Interviewer: The surface this binder covers is a stretch of beta strands and an adjoining loop, on an MmcQ/YjbR family DNA-binding protein from Weiservirinae.

The target sequence is: MSSFTANDRVAQTILDQIGVPTLMRLGAHKVTRYLDAVTFNVKLAMPGQSRGRIMLAKVTLTPADTYNVSIGYLQRKTLDWVSLTDAEGVYVDSMVEIFRRHAKLA

The starting nanobody is: QVQLQESGGGLVQAGGSLRLSCAASGITETPDQEAWYRQTPGKQRERIAIILFPSFIAYVDSVKGRFTISRDDAKNTMYLQMNSLIPEDTAVYYCNLGWNRNGKSEEFWGRGTQVTVSS

Predicted structure:
């Protein structure tokens, strides 16, 4: 990224709020920044499974200053979305705890 | 109210190309997923291409390398570029937009556009 813009500010704030140690434990990579959101890949396992898989995480800042968090993956054959986490309208502490909880299990 | 309008279907010879468009109106938030489905008579509608917000794209094997899904955010329009068409691609093609809200999915469908590939 050759320059920091308004599009990067929300995304970078979200990443800073989650924190580098948590992101590293999750294997975070392929970060993409948007005006009001950030997405990135993480490696997580579904409940009851020991083998992790690459999932897509999306965190969006809403106009109400709350966060929407989506984590899941696509099934290869059908392209069905399989959700691990889907939280809407949560505050920053809850948003961060979602990722910290997953990182403790990773 | 979200409304979807497909266009660009028609009759084409095998080996040919078509570009389908899906114009969306009434959108207030970027969808979590944007997809093309197709359906042949007597079979269930199948998802063949998807964009997961913001840019993760996937295809079923039968169209991979021949079809390309894309989006023009300024026009609120999604596209499906269909190259190297074969008779087995003959179907009604539907566009679909979806939002995931607290474990519930909300999705909207277009009316469909017929694609017919002659041998």
């Amino acid at each position: 990224m050759s320059s920091f813009t308004a599009n990067d500010r929300v995304a970078q704030t979200i990443l800073d709020q989650i924190g580098v140690p948590t992101l590293m434990r999750l294997g975070a990579h392929k970060v993409t920044r948007y005006l009001d959101a950030v997405t990135f890949n993480v490696k997580l396992a579904m409940p009851g499974q020991s083998r992790g898989r690459i999932m897509l995480a999306k965190v969006t800042l809403t106009p109400a200053d709350t966060y929407n968090v989506s984590i899941g993956y696509l099934q290869r054959k059908t392209l069905d979305w399989v959700s691990l986490t889907d939280a809407e309208g949560v505050y920053v502490d809850s948003m961060v705890e979602i990722f910290r909880r997953h990182a403790k299990l990773a | 109210q979200v409304q979807l309008q497909e266009s660009g279907g028609g009759l084409v010879q095998a080996g040919g190309s078509l570009r389908l468009s899906c114009a969306a109106s009434g959108i207030t938030e970027t969808p979590d997923q944007e997809a093309w489905y197709r359906q042949t008579p007597g079979k269930q509608r199948e998802r063949i291409a998807i964009i997961l917000f913001p840019s993760f794209i996937a295809y079923v094997d039968s169209v991979k390398g021949r079809f390309t899904i894309s989006r023009d955010d300024a026009k609120n329009t999604m596209y499906l570029q269909m190259n190297s068409l074969i008779p087995e691609d003959t179907a009604v093609y539907y566009c679909n937009l979806g939002w995931n809200r607290n474990g519930k999915s909300e999705e909207f469908w277009g009316r469909g556009t017929q694609v017919t590939v002659s041998s």

How should we read the results?

Designer: Every structure and binding effect here is computed, not measured. Numbering runs sequentially along each chain, with no antibody scheme. Each round is compared with the parent sequence, the best so far. The starting nanobody has no reliable pose.

Interviewer: What happens with D32G in CDR1, I50N in CDR2 and R101H in CDR3?

Designer: The modelled interface deteriorates. Neither version docks convincingly, so contacts cannot explain why.

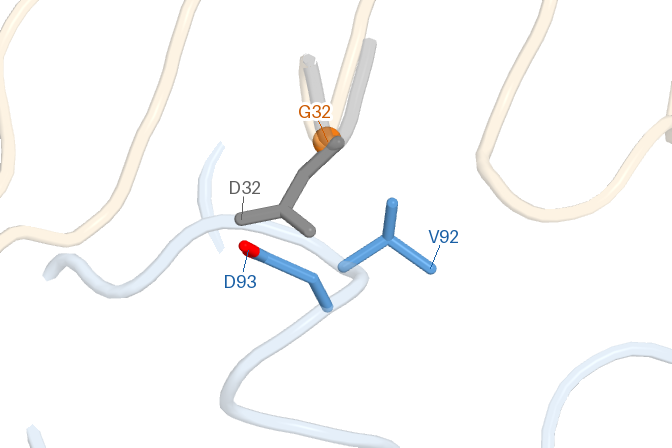
D32G near target Val92 and Asp93, with the old binder laid onto the new pose; close-ups show old side chains gray, new ones orange and target residues blue. The close-ups each come from a single predicted structure, whose polar contacts are dashed; some don't hold up in repeat predictions, and the text doesn't count them.

Interviewer: And F53I and P54R in CDR2, with N102R in CDR3?

Designer: A poorer predicted binder. The substitutions remove an aromatic ring and a rigid proline and add positive charge, but there is still no dependable pose to interpret.

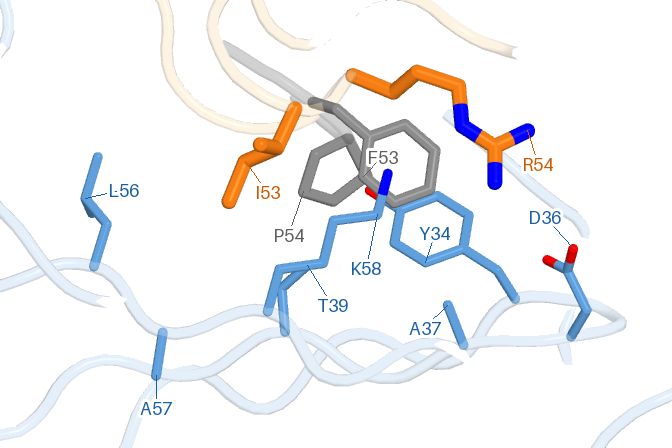
F53I and P54R near target Tyr34, Thr39, Leu56 and Lys58.

Interviewer: What about D32S, with A58V and Y59S in CDR2?

Designer: That is a predicted loss, again with the placement unresolved. The starting sequence remains the parent.

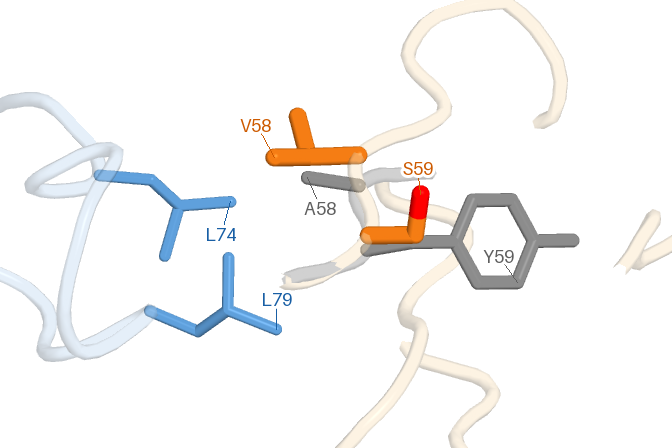
A58V and Y59S near target Leu74 and Leu79.

Interviewer: What does R101L do alone?

Designer: The modelled interface improves, and this becomes the parent sequence. A credible pose appears, with binder Leu101 against target Ser70 and Trp81. A compact hydrophobic side chain probably suits the tryptophan's ring better than a long, charged arginine does here.

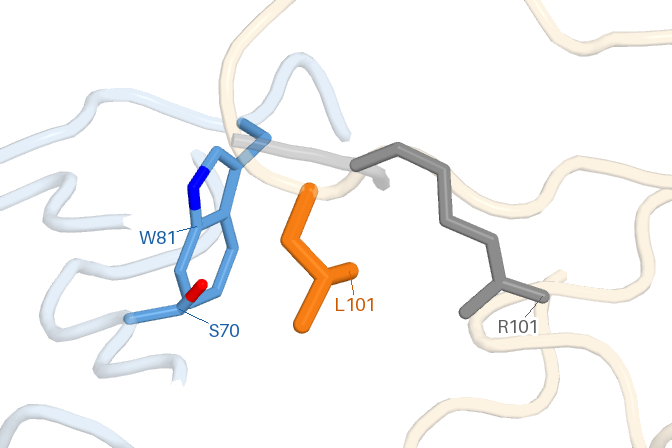
R101L with target Ser70 and Trp81, the old binder laid onto the new pose.

Interviewer: Next come L52F and A58P in CDR2, with L101V.

Designer: A large predicted loss. In the parent, binder Leu52 nestles against target Leu56, Leu74 and Trp81, while binder Ala58 grazes Leu74 and Leu79. The variant has no trustworthy pose. Phenylalanine might crowd that patch, proline might distort the backbone, or valine might fall short of Ser70 and Trp81.

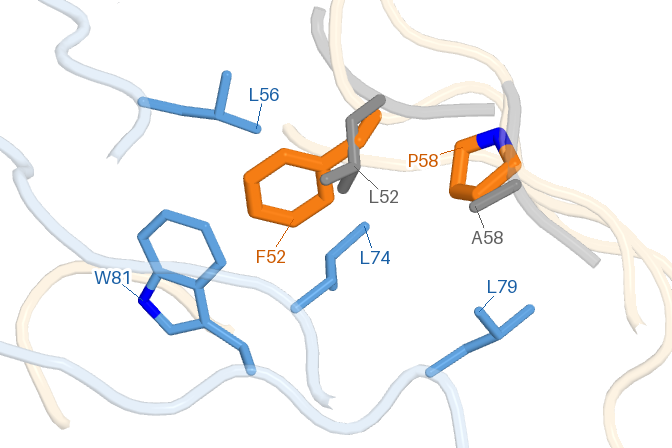
L52F and A58P near target Leu56, Leu74, Leu79 and Trp81.

Interviewer: How do Y59D and N102F fare?

Designer: They make a poorer predicted binder. Binder Tyr59 brushes target Leu79 in the parent, and binder Asn102 brushes Asp86 and Glu88. Putting a charge near a leucine and a greasy ring near acids could be a mismatch at either site, and the pose becomes uncertain.

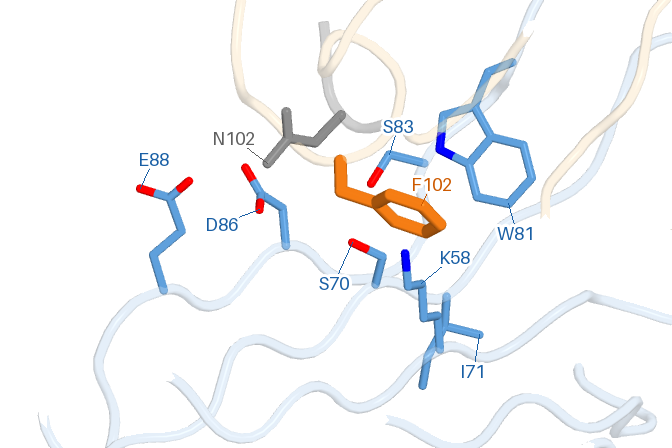
N102F near target Trp81, Asp86 and Glu88, the variant laid onto the earlier design's pose.

Interviewer: Suppose L52F is paired with K104M in CDR3?

Designer: The modelled interface deteriorates sharply, leaving no reliable pose. Binder Lys104 has only a glancing contact with target Glu88 to lose, whereas Leu52 sits in the hydrophobic patch. L52F is common to this round and the earlier large loss, so its bulk is suspect, though it is never tested alone.

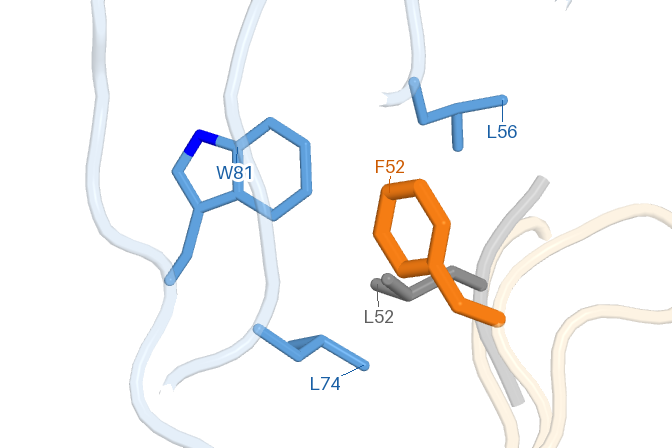
L52F near target Leu56, Leu74 and Trp81.

Interviewer: What about S55T in CDR2, with N102G?

Designer: The prediction is essentially unchanged, so the parent stays. Binder position 55 trades a light touch on target Tyr34 for packing against Thr32, while Gly102 gives up the faint contacts with Asp86 and Glu88. These changes may cancel, or both may matter little.

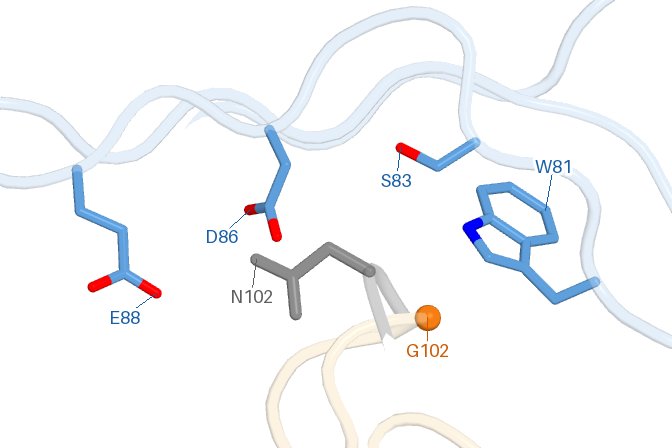
N102G near target Trp81, Asp86 and Glu88.

Interviewer: And P54D by itself?

Designer: No real predicted gain or loss, and it is not kept. Aspartate rests against target Tyr34 as proline does. Binder Phe53 picks up target Trp81 and binder Ser55 picks up Thr32, but more contact brings no evident benefit.

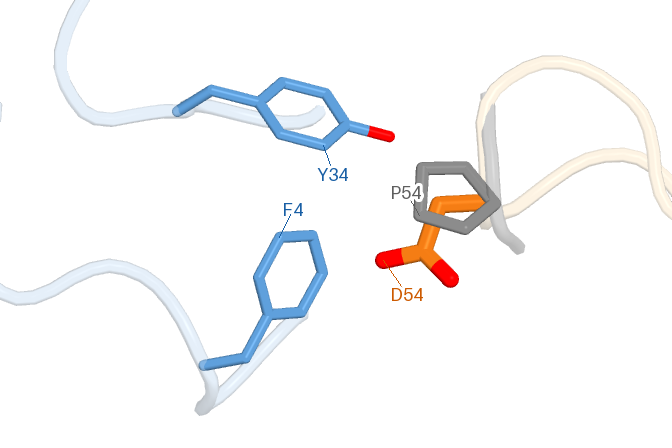
P54D with target Phe4 and Tyr34.

Interviewer: What follows from D32Y and F53Y?

Designer: A predicted loss. In the parent, binder Asp32 forms a salt bridge with target Lys58, and binder Phe53 lies against Thr39 and that same lysine. The variant cannot be placed with confidence. Tyrosine lacks the charge for the bridge, a plausible cause, although the new hydroxyl at 53 could contribute.

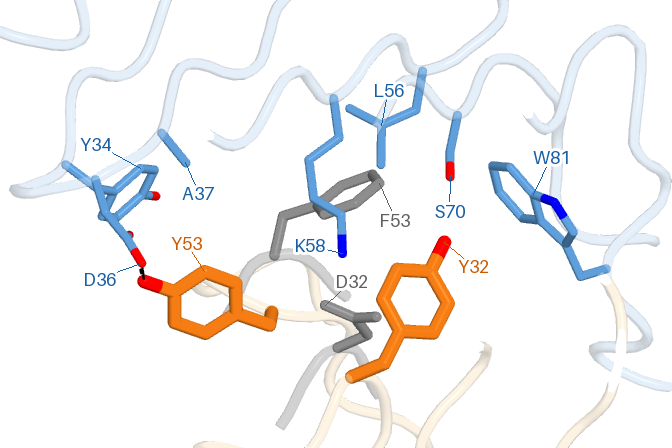
F53Y and D32Y near target Tyr34, Leu56, Lys58 and Trp81.

Interviewer: How about P54D together with S55G and N102I?

Designer: The modelled interface deteriorates. The parent's contacts from these positions to target Tyr34, Asp86 and Glu88 give way to an uncertain pose. P54D alone is neutral, which points toward a more flexible CDR2, a hydrophobic isoleucine near the acids, or the combination.

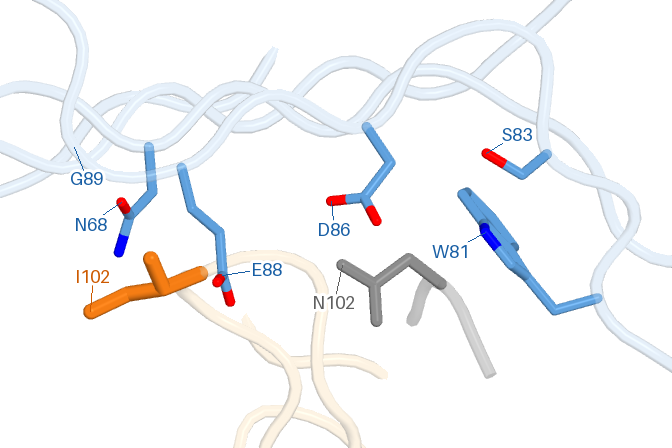
N102I near target Asn68, Asp86 and Glu88, the variant laid onto the earlier design's pose.

Interviewer: And F53Y with L101T?

Designer: This is a poorer predicted binder, with no settled pose. The parent packs Phe53 against target Thr39 and Lys58, and Leu101 against Ser70 and Trp81. Shorter, more polar threonine may cover the tryptophan less well, but F53Y could share the blame.

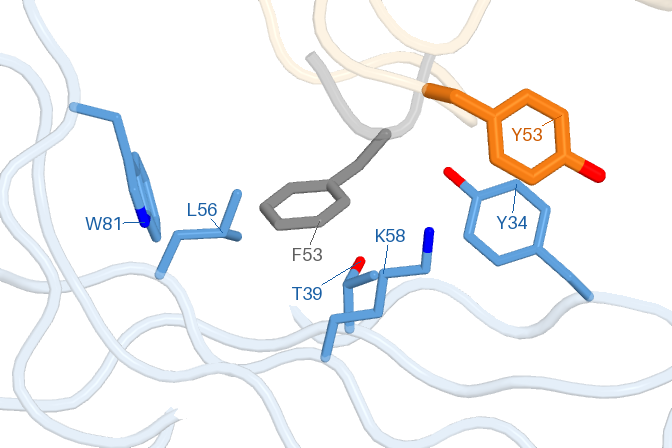
F53Y near target Tyr34, Thr39, Leu56 and Lys58.

Interviewer: Now take T30D in CDR1, F56T in CDR2 and E106Q in CDR3.

Designer: A large predicted gain, and all three enter the parent sequence. The contacts do not explain it. Binder positions 30 and 106 make no lasting target contact before or after, and Thr56 only skims target Leu74, where phenylalanine packs against it. Loop shape or charge distribution may be involved, but no single substitution can take the credit.

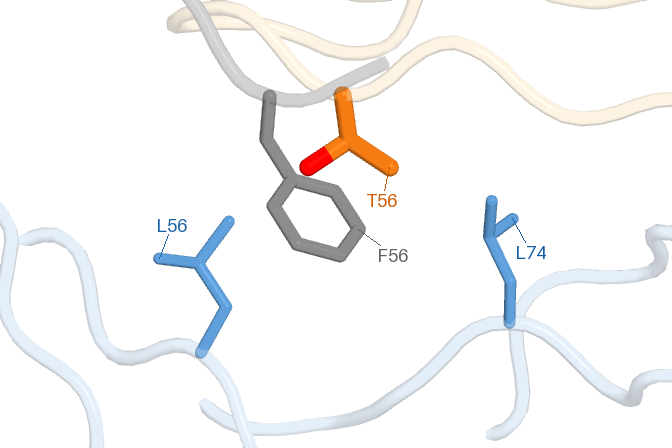
F56T with target Leu56 and Leu74.

Interviewer: What do S55T, N100T and N102G do on that background?

Designer: The modelled interface deteriorates badly. In the parent, binder Asn102 now leans on target Trp81 and hydrogen-bonds to Asp86. Glycine makes backbone hydrogen bonds to Ser70 and Asp86 instead, while binder Leu101 loses its packing against Lys58 and Ser70. Binder Thr55 grazes Tyr34, and position 100 shifts its light contact from Glu88 to Asp86. Dislodging Leu101 may cost more than the new bonds return.

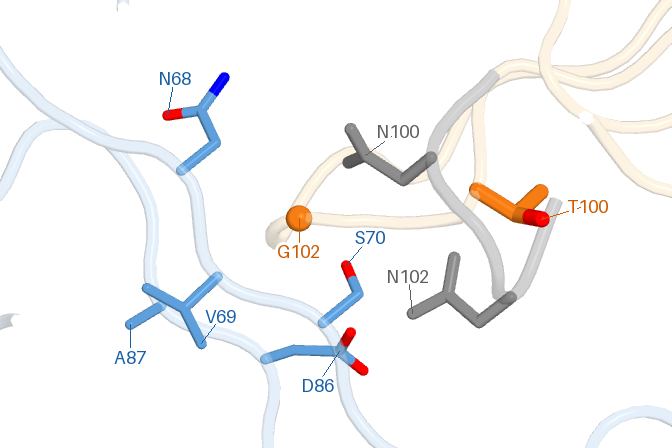
N102G and N100T near target Asn68, Ser70 and Asp86, the old binder laid onto the new pose.

Interviewer: What about F53Q, with S105K in CDR3?

Designer: That gives a better predicted binder, and both are carried forward. Binder Ser105 only brushes target Glu88, whereas lysine forms a salt bridge with Asp86. Binder Gln53 gives up phenylalanine's packing against Tyr34, Thr39 and Lys58 for slight contact with Tyr34 and Leu56. The charge pair is an appealing explanation, though the substitutions are not separated.

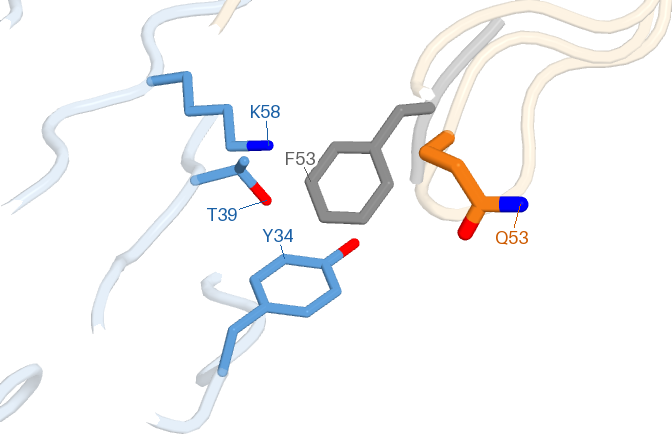
F53Q with target Tyr34, Thr39 and Lys58.

Interviewer: How does Q33E in CDR1 turn out?

Designer: It is a predicted loss. Glutamine and glutamate both just reach target Trp81, so the contacts offer no explanation. Their shapes are similar, which suggests the added negative charge is unwelcome.

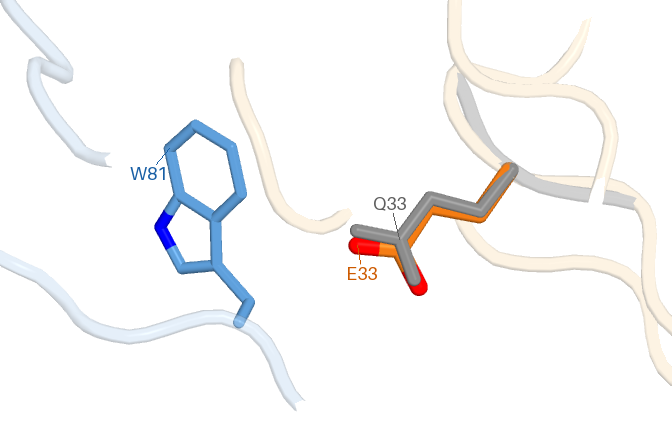
Q33E with target Trp81.

Interviewer: And S55T on its own?

Designer: The modelled interface deteriorates. Neither residue holds a contact with the target, so the cause is unclear. Threonine's branching might affect this version of CDR2, although the earlier pairing with N102G is neutral.

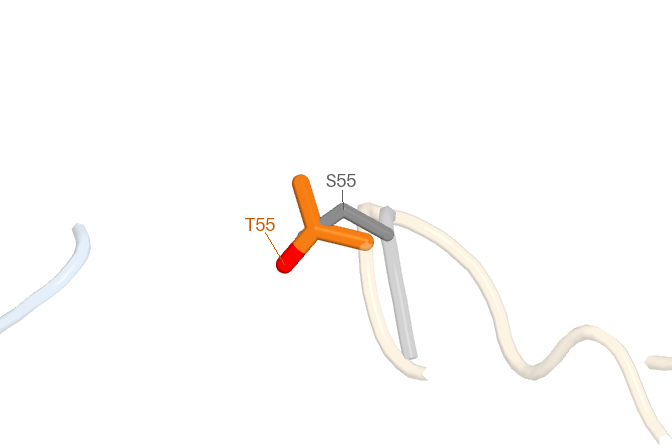
S55T, with no target residue close enough to be drawn.

Interviewer: What about E29Y in CDR1, with Q53F and P54R?

Designer: A poorer predicted binder, and its pose shifts. Binder position 29 stays clear of the target. Phe53 packs against target Thr39, Leu56, Lys58 and Trp81 and makes a backbone hydrogen bond to Tyr34, while Arg54 meets Tyr34 instead of proline's partners, Thr32 and Leu56. Binder Ser55 and Thr56 also gain packing. But in CDR3, Leu101 loses target Ser70, Asn102 loses its backbone hydrogen bond to Asn68, and Lys105 loses its bridge to Asp86. CDR2 seems to gain at CDR3's expense.

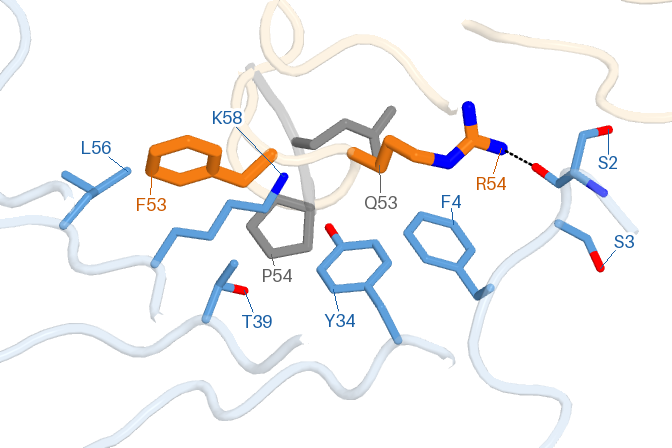
Q53F and P54R with target Tyr34, Thr39, Leu56 and Lys58.

Interviewer: Which design comes out best overall?

Designer: The one carrying T30D, F53Q, F56T, R101L, S105K and E106Q. It is a far better predicted binder than the start, with a confidently modelled interface.

Its sequence is: QVQLQESGGGLVQAGGSLRLSCAASGITEDPDQEAWYRQTPGKQRERIAIILQPSTIAYVDSVKGRFTISRDDAKNTMYLQMNSLIPEDTAVYYCNLGWNLNGKKQEFWGRGTQVTVSS

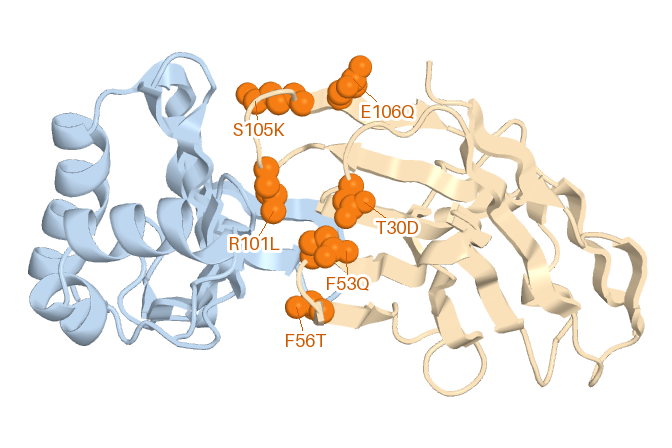
The whole final complex, with the target pale blue, the binder pale orange and side chains that differ from the start as orange spheres.

Interviewer: So what does this target want from a binder?

Designer: The predictions favor aliphatic side chains over its hydrophobic patch. Binder Leu101 covers target Ser70 and Trp81, and is the one substitution that helps in isolation. Binder Leu52 meets Leu56, Leu74 and Trp81, Ile50 meets Leu74 and Leu79, and Pro54 meets Thr32 and Leu56. The framework joins in, with Val60 and Arg47 against target Leu79 and Arg47 hydrogen-bonding to its backbone.

Around that patch, they favor complementary polar groups: an acid at binder 32 for target Lys58, a base at 105 for Asp86, and Asn102 with its backbone hydrogen bond to Asn68. Binder positions 53 and 56 need not be aromatic.

On the best design, the predictions argue against glutamate at 33 and threonine at 55. Less certainly, since these come in combinations, they disfavor phenylalanine at 52, tyrosine at 53, valine or threonine at 101, hydrophobic residues at 102, and extra CDR2 packing that pulls CDR3 from its partners.